The target was the MerR-type helix-turn-helix domain of TipA, a transcriptional activator from Streptomyces coelicolor.

Target sequence: MSYSVGQVAGFAGVTVRTLHHYDDIGLLVPSERSHAGHRRYSDADLDRLQQILFYRELGFPLDEVAALLDD

Starting minibinder, 94 residues: SLAERAQRVLRRAERSGEAEGAFGRVFRIFAEIVAALEAAEQGPPEEARRIEDKGERMLRILQQLAARSGPARRELLEEAIEIVREALEEVRAQ

Computed backbone of the complex, before any changes:
């Protein structure tokens, strides 16, 4: 299944701006884009977002989260 | 103590070069959480529950990282996992 940025923000309790930022820095890149260029997130993208939020809750800065997840 | 064991794991990781970059923060936060779990045994129940949640989250992170790590780092992470498990059991038993 795929989800819009607004749906994901609602599911995860984050802002749309946060999701845009994660995309911009390459931390969470949506699996798909619509023809109009709108972000589409997969179930795997939601799993990765949950992992990101686990690290963030423990106080890891974003650059370190990226390094740990992509290593 | 568990806190002392955690510090020894952190120092071993530092000496072996396995605590460079983001892994340095992993081992430091691990050691801090173990110390907090140990202290929480004698603290208010609300604080103990909060620290226990952090311990559970740390455990999941350590497991994920161990599964993707080479032998040397994996060994250190597996020791850290056991220490967090023991610390969580001690908090829950009190």

The site was a hydrophobic patch formed by target F54, Y55, L58, F60 and L68, bordered by Q51 and the acidic E57, E64 and D71. The binder covered it with helices 2 and 3. All structures and binding effects described here were predicted computationally, and none was tested in a laboratory. Each mutant was built on the template, the best binder so far. Residues belong to the binder unless marked as the target's.

The R57I mutant, altered in helix 3, was predicted to associate far more readily than the starting template. R57 had lain against target F54, E57 and L58, forming a salt bridge with the glutamate. Isoleucine kept those neighbors without the bridge, while I29 and I33 gained contact with target L58. A compact hydrophobic side chain apparently suited this patch better than a long charged one. This mutant became the template.

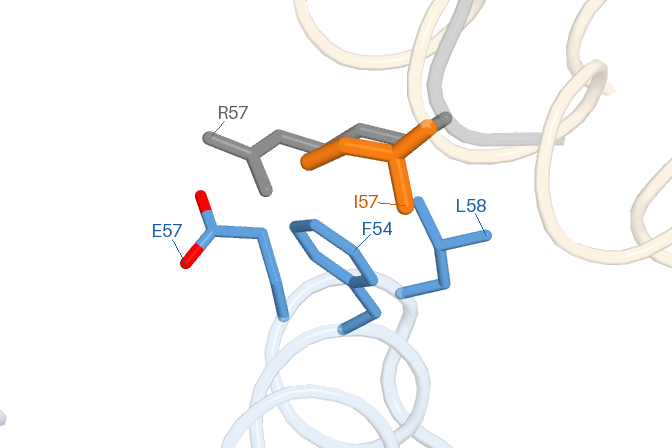
R57I beside target F54, E57 and L58, with the old side chain gray, the new one orange and target residues blue. Here and below, any dashes link polar atoms that lie close in one sampled model; the text goes by what most predictions agree on, which may be fewer bonds.

Carrying A22P and R85E, the binder was predicted to be about as strong as the template, which was retained. Proline in helix 2 rested on target E64 and L68 as alanine had, and position 85 in helix 4 made no lasting target contact. R68 lost its hydrogen bond to the target L69 backbone.

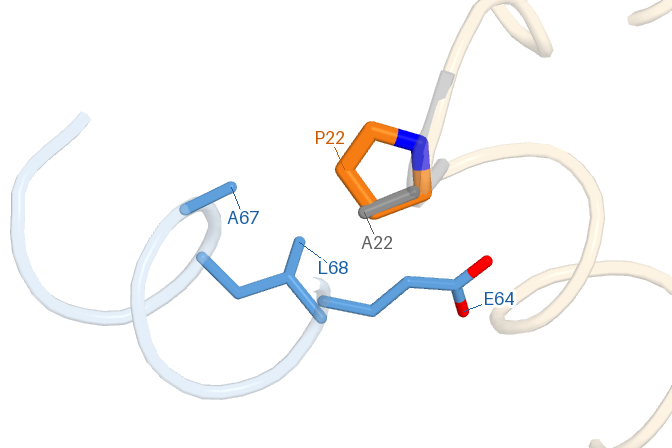
A22P beside target E64, A67 and L68.

The R60I/R68K/G70R mutant was expected to bind about as well as the template and was set aside. I60 still lay on target F54, and loop residue 70 stayed out of the interface. K68 kept the hydrogen bonds to the target L68 and L69 backbone but lost arginine's salt bridge to target D71. R73 took up that bridge, possibly compensating.

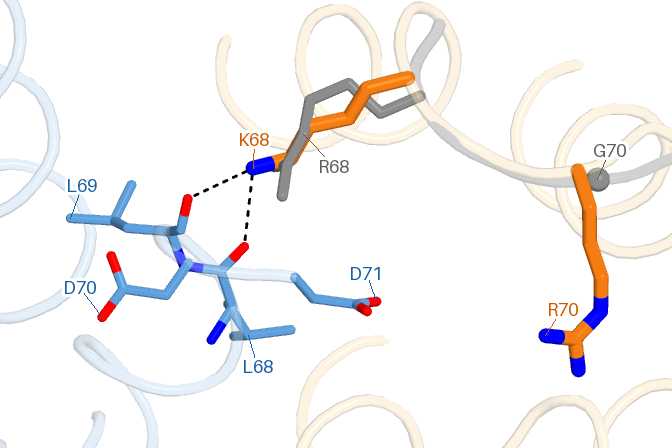
R68K and G70R near target L68, L69, D70 and D71.

Predicted affinity following F23Y and R68K increased slightly, making this mutant the template. Y23 in helix 2 preserved the ring's contact with target L68 and added a hydrogen bond to target D71, while K68 again gave up the salt bridge. The tyrosine hydroxyl was a plausible source of the gain, but neither replacement was tried alone.

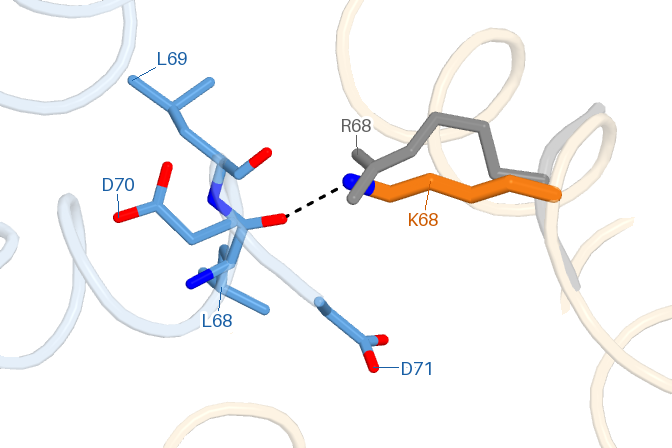
R68K beside target L68, L69, D70 and D71.

The computed effect of L65I was neutral for binding, and leucine stayed. L65 in helix 3 had sat against target L68, whereas isoleucine only grazed target Y55 and L68. Y23 meanwhile settled against target D71, perhaps offsetting the looser fit.

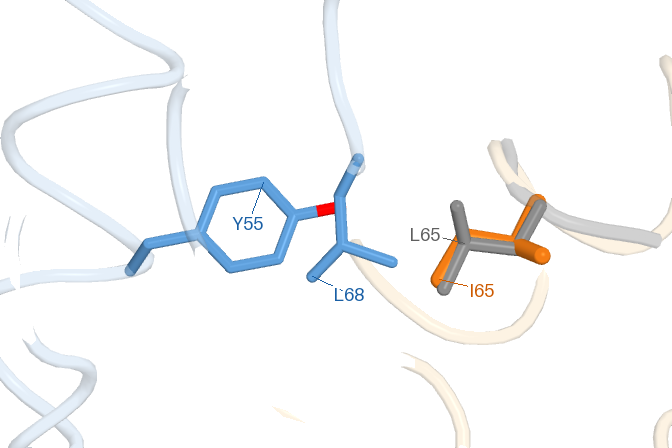
L65I with target Y55 and L68.

With M58F and R60V, the mutant was predicted to associate less readily than the template and was dropped. F58 still met target L58, and V60 target F54, but I29 and I33 lost target L58, and I57 lost target E57. The rigid ring may have crowded its neighbors where flexible methionine had fitted, although a cost from valine could not be excluded.

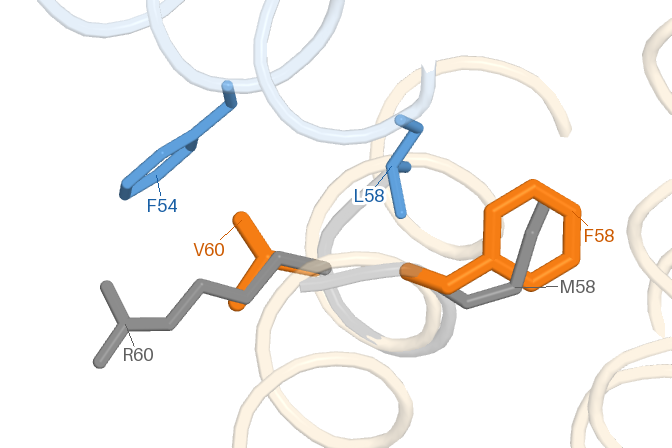
M58F and R60V with target F54 and L58.

Carrying V26S, I57W and M58Y, the binder was modelled as far weaker than the template and was discarded. V26 had rested on target F60 and L68, while serine merely brushed target L58 and F60. W57 and Y58 both lay on target F54, having left target L58, and the binder shifted, taking A22 and Y23 off target L68. Added bulk and a lost hydrophobic contact could both have contributed.

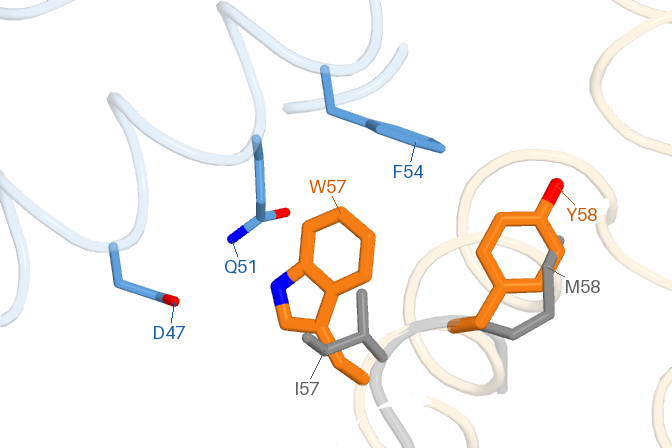
I57W and M58Y near target D47, Q51 and F54, with the old binder laid onto the new pose.

The I57V/Q64S mutant was expected to bind about as avidly as the template, which stood. Valine lost target E57 but held target F54 and L58, suggesting that these hydrophobic contacts mattered more. S64 hydrogen-bonded to target Q51, which glutamine had scarcely touched.

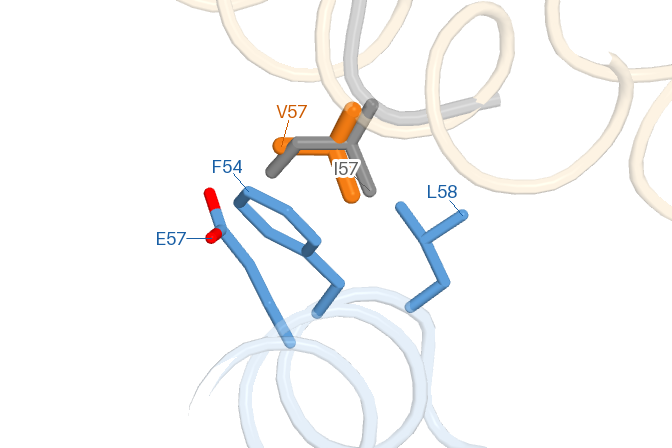
I57V beside target F54, E57 and L58.

Computed affinity following A22P alone was maintained, and alanine was kept. Proline, also small and nonpolar, again reproduced the contacts with target E64 and L68. A hydrogen bond appeared between Q64 and target Q51 without evident benefit.

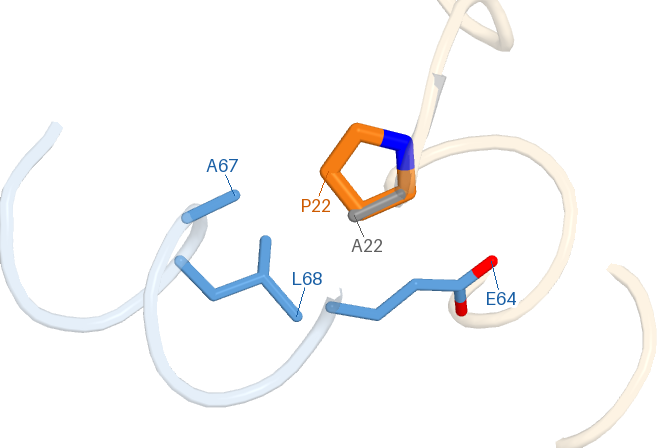
A22P with target E64, A67 and L68.

Together, Y23K and R60I were neutral for predicted binding, leaving the template unchanged. Lysine traded tyrosine's hydrogen bond to target D71 for a salt bridge, while I60 stayed on target F54. Both position 23 and L65 lost their packing against target L68, a loss the new charge pair may have balanced.

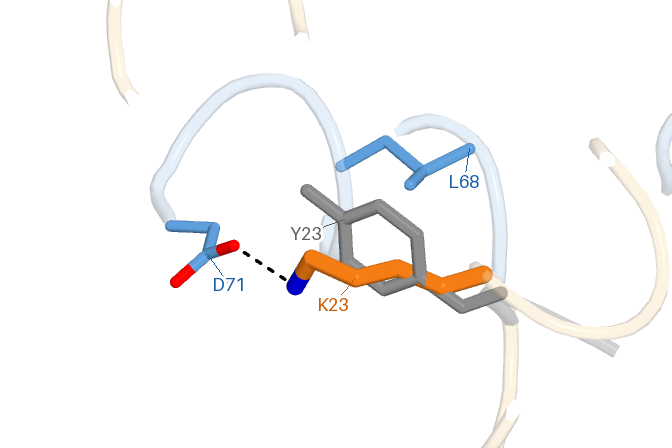
Y23K beside target L68 and D71.

The Y23S/Q64T mutant was predicted to associate less readily than the template and was not kept. Serine hardly reached target L68 and made no bond to target D71, and L65 also came off target L68. T64, like glutamine, only skimmed target Q51. The contacts pointed to position 23, where serine lacked lysine's compensating salt bridge, though the replacements were not separated.

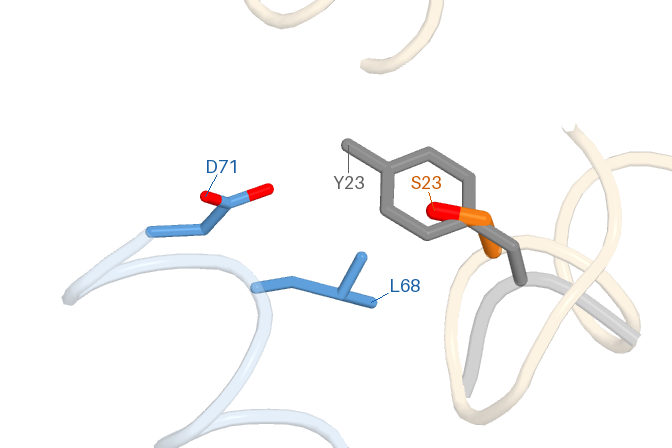
Y23S beside target L68 and D71.

Carrying R25H, the binder was predicted to be slightly weaker than the template, so arginine stayed. R25 in helix 2 had stretched across target F60 and P61 and formed a salt bridge with target E64. Histidine lost the proline contact and offered the glutamate a hydrogen bond instead. Its shorter, mostly uncharged side chain seemed only a partial substitute.

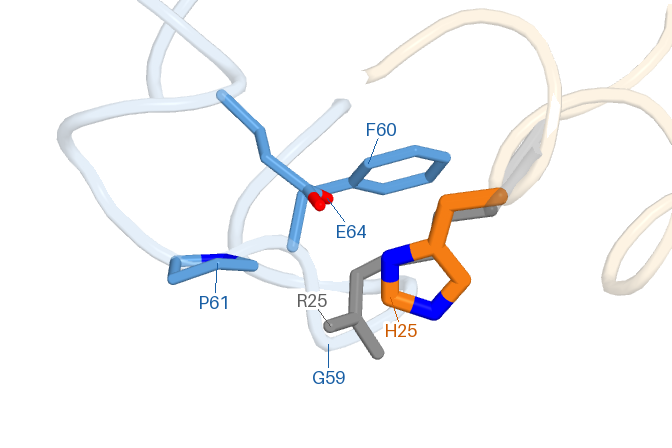
R25H with target G59, F60, P61 and E64.

The A22Y/R25M mutant was expected to bind far less avidly than the template and was rejected. The binder adopted a different pose, with M25 on target Q51 and F54 and Y22 just reaching the latter. The former contacts of these positions with target F60, P61, E64 and L68 were gone. Tyrosine may have been too large for alanine's place, and methionine could not form arginine's salt bridge.

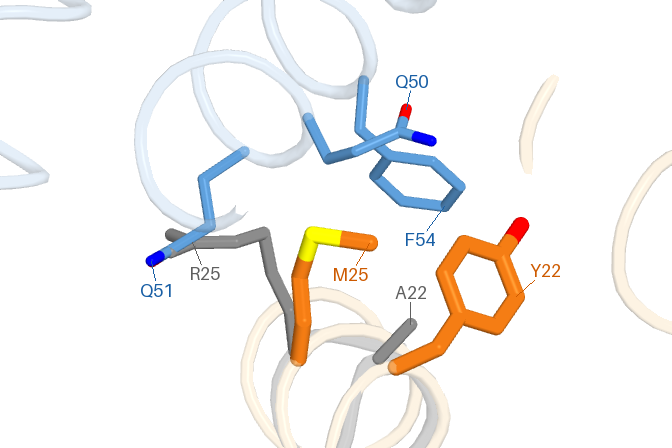
A22Y and R25M near target Q50, Q51 and F54, with the old binder laid onto the new pose.

Modelled affinity following V26T was maintained, and the template kept valine. Threonine held target F60 but lost target L68. Its valine-like branched shape probably made the added hydroxyl tolerable.

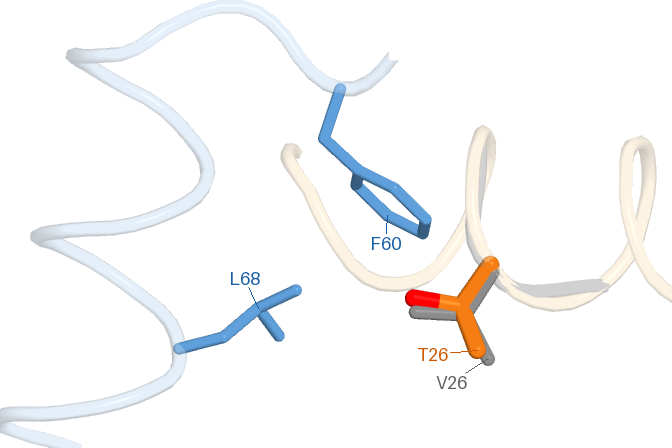
V26T beside target F60 and L68.

The predicted effect of K54R in helix 3 was neutral, and it was not carried forward. Arginine lay against target L58 as lysine had and added a hydrogen bond to the target E57 backbone. Such a bond competes with water, which may explain its lack of effect.

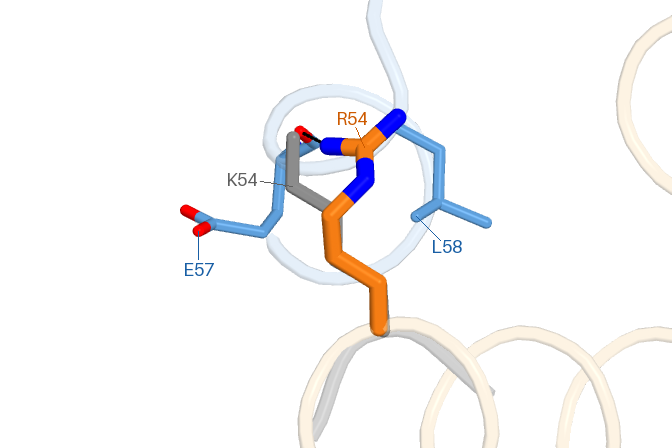
K54R beside target E57 and L58.

The D53H/R60I/Q64N mutant was predicted to associate more readily than the template and took its place. D53 in helix 3 had made no stable target contact, whereas histidine hydrogen-bonded to target E57 and removed a negative charge near it. I60 remained on target F54, and N64 remained marginal at target Q51. Since R60I had appeared in neutral mutants, D53H was a plausible contributor, but no mutant isolated it.

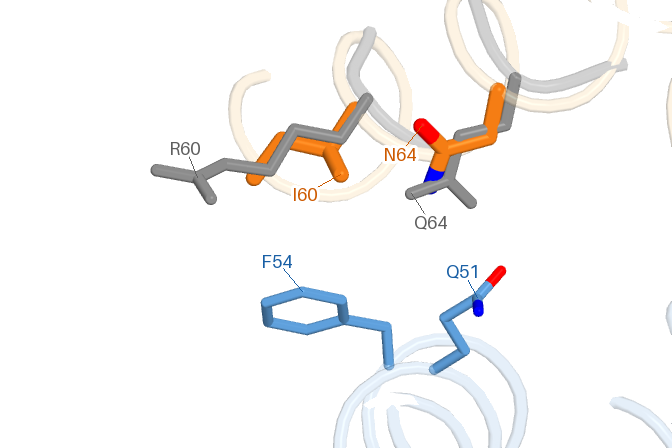
R60I and Q64N with target Q51 and F54.

Carrying K68V, the binder was computed to be little different from the new template, and lysine was retained. Valine lost the hydrogen bonds to the target L68 and L69 backbone and formed nothing lasting in their place, suggesting that those bonds contributed little.

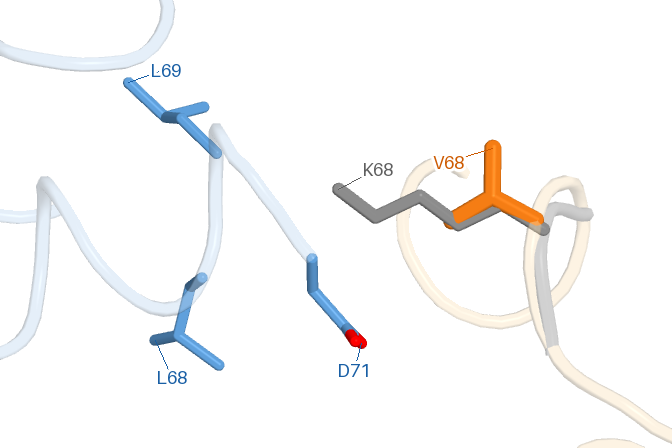
K68V near target L68, L69 and D71.

The best design carried F23Y, D53H, R57I, R60I, Q64N and R68K, and was predicted to bind far more strongly than the start.

Final sequence: SLAERAQRVLRRAERSGEAEGAYGRVFRIFAEIVAALEAAEQGPPEEARRIEHKGEIMLIILQNLAAKSGPARRELLEEAIEIVREALEEVRAQ

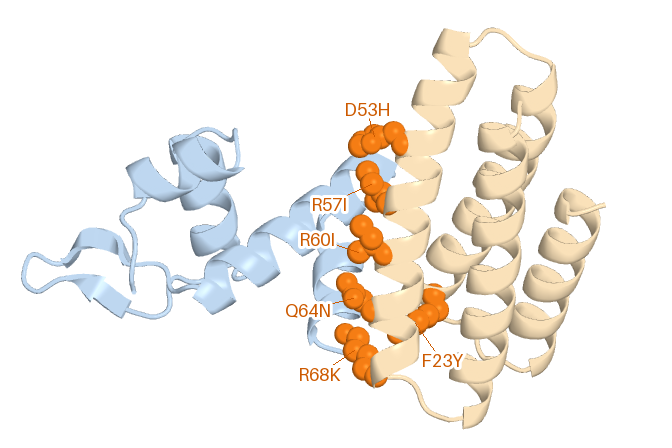
The final complex, with the target pale blue, the binder pale orange and side chains that differ from the start as orange spheres.

Overall, the predictions favored a closely fitted hydrophobic center. Binder I57, I60 and I61 covered target F54, while I29, I33, I57, M58 and I61 surrounded target L58. V26 met target F60 and L68, with L65 also on the latter. The clearest preference was for a compact, branched aliphatic residue over arginine at position 57. Around this center, the favored designs had a small residue at 22 and polar partners for the target's acids: R25 for target E64, tyrosine or lysine at 23 for target D71, and possibly histidine at 53 for target E57. Hydrogen bonds from positions 54, 64 and 68 seemed to matter little. The predictions disfavored giving up R25, and also mutants with large aromatics at 22, 57 or 58 or serine at 23 or 26, although those aromatics and serines were tried only alongside other replacements.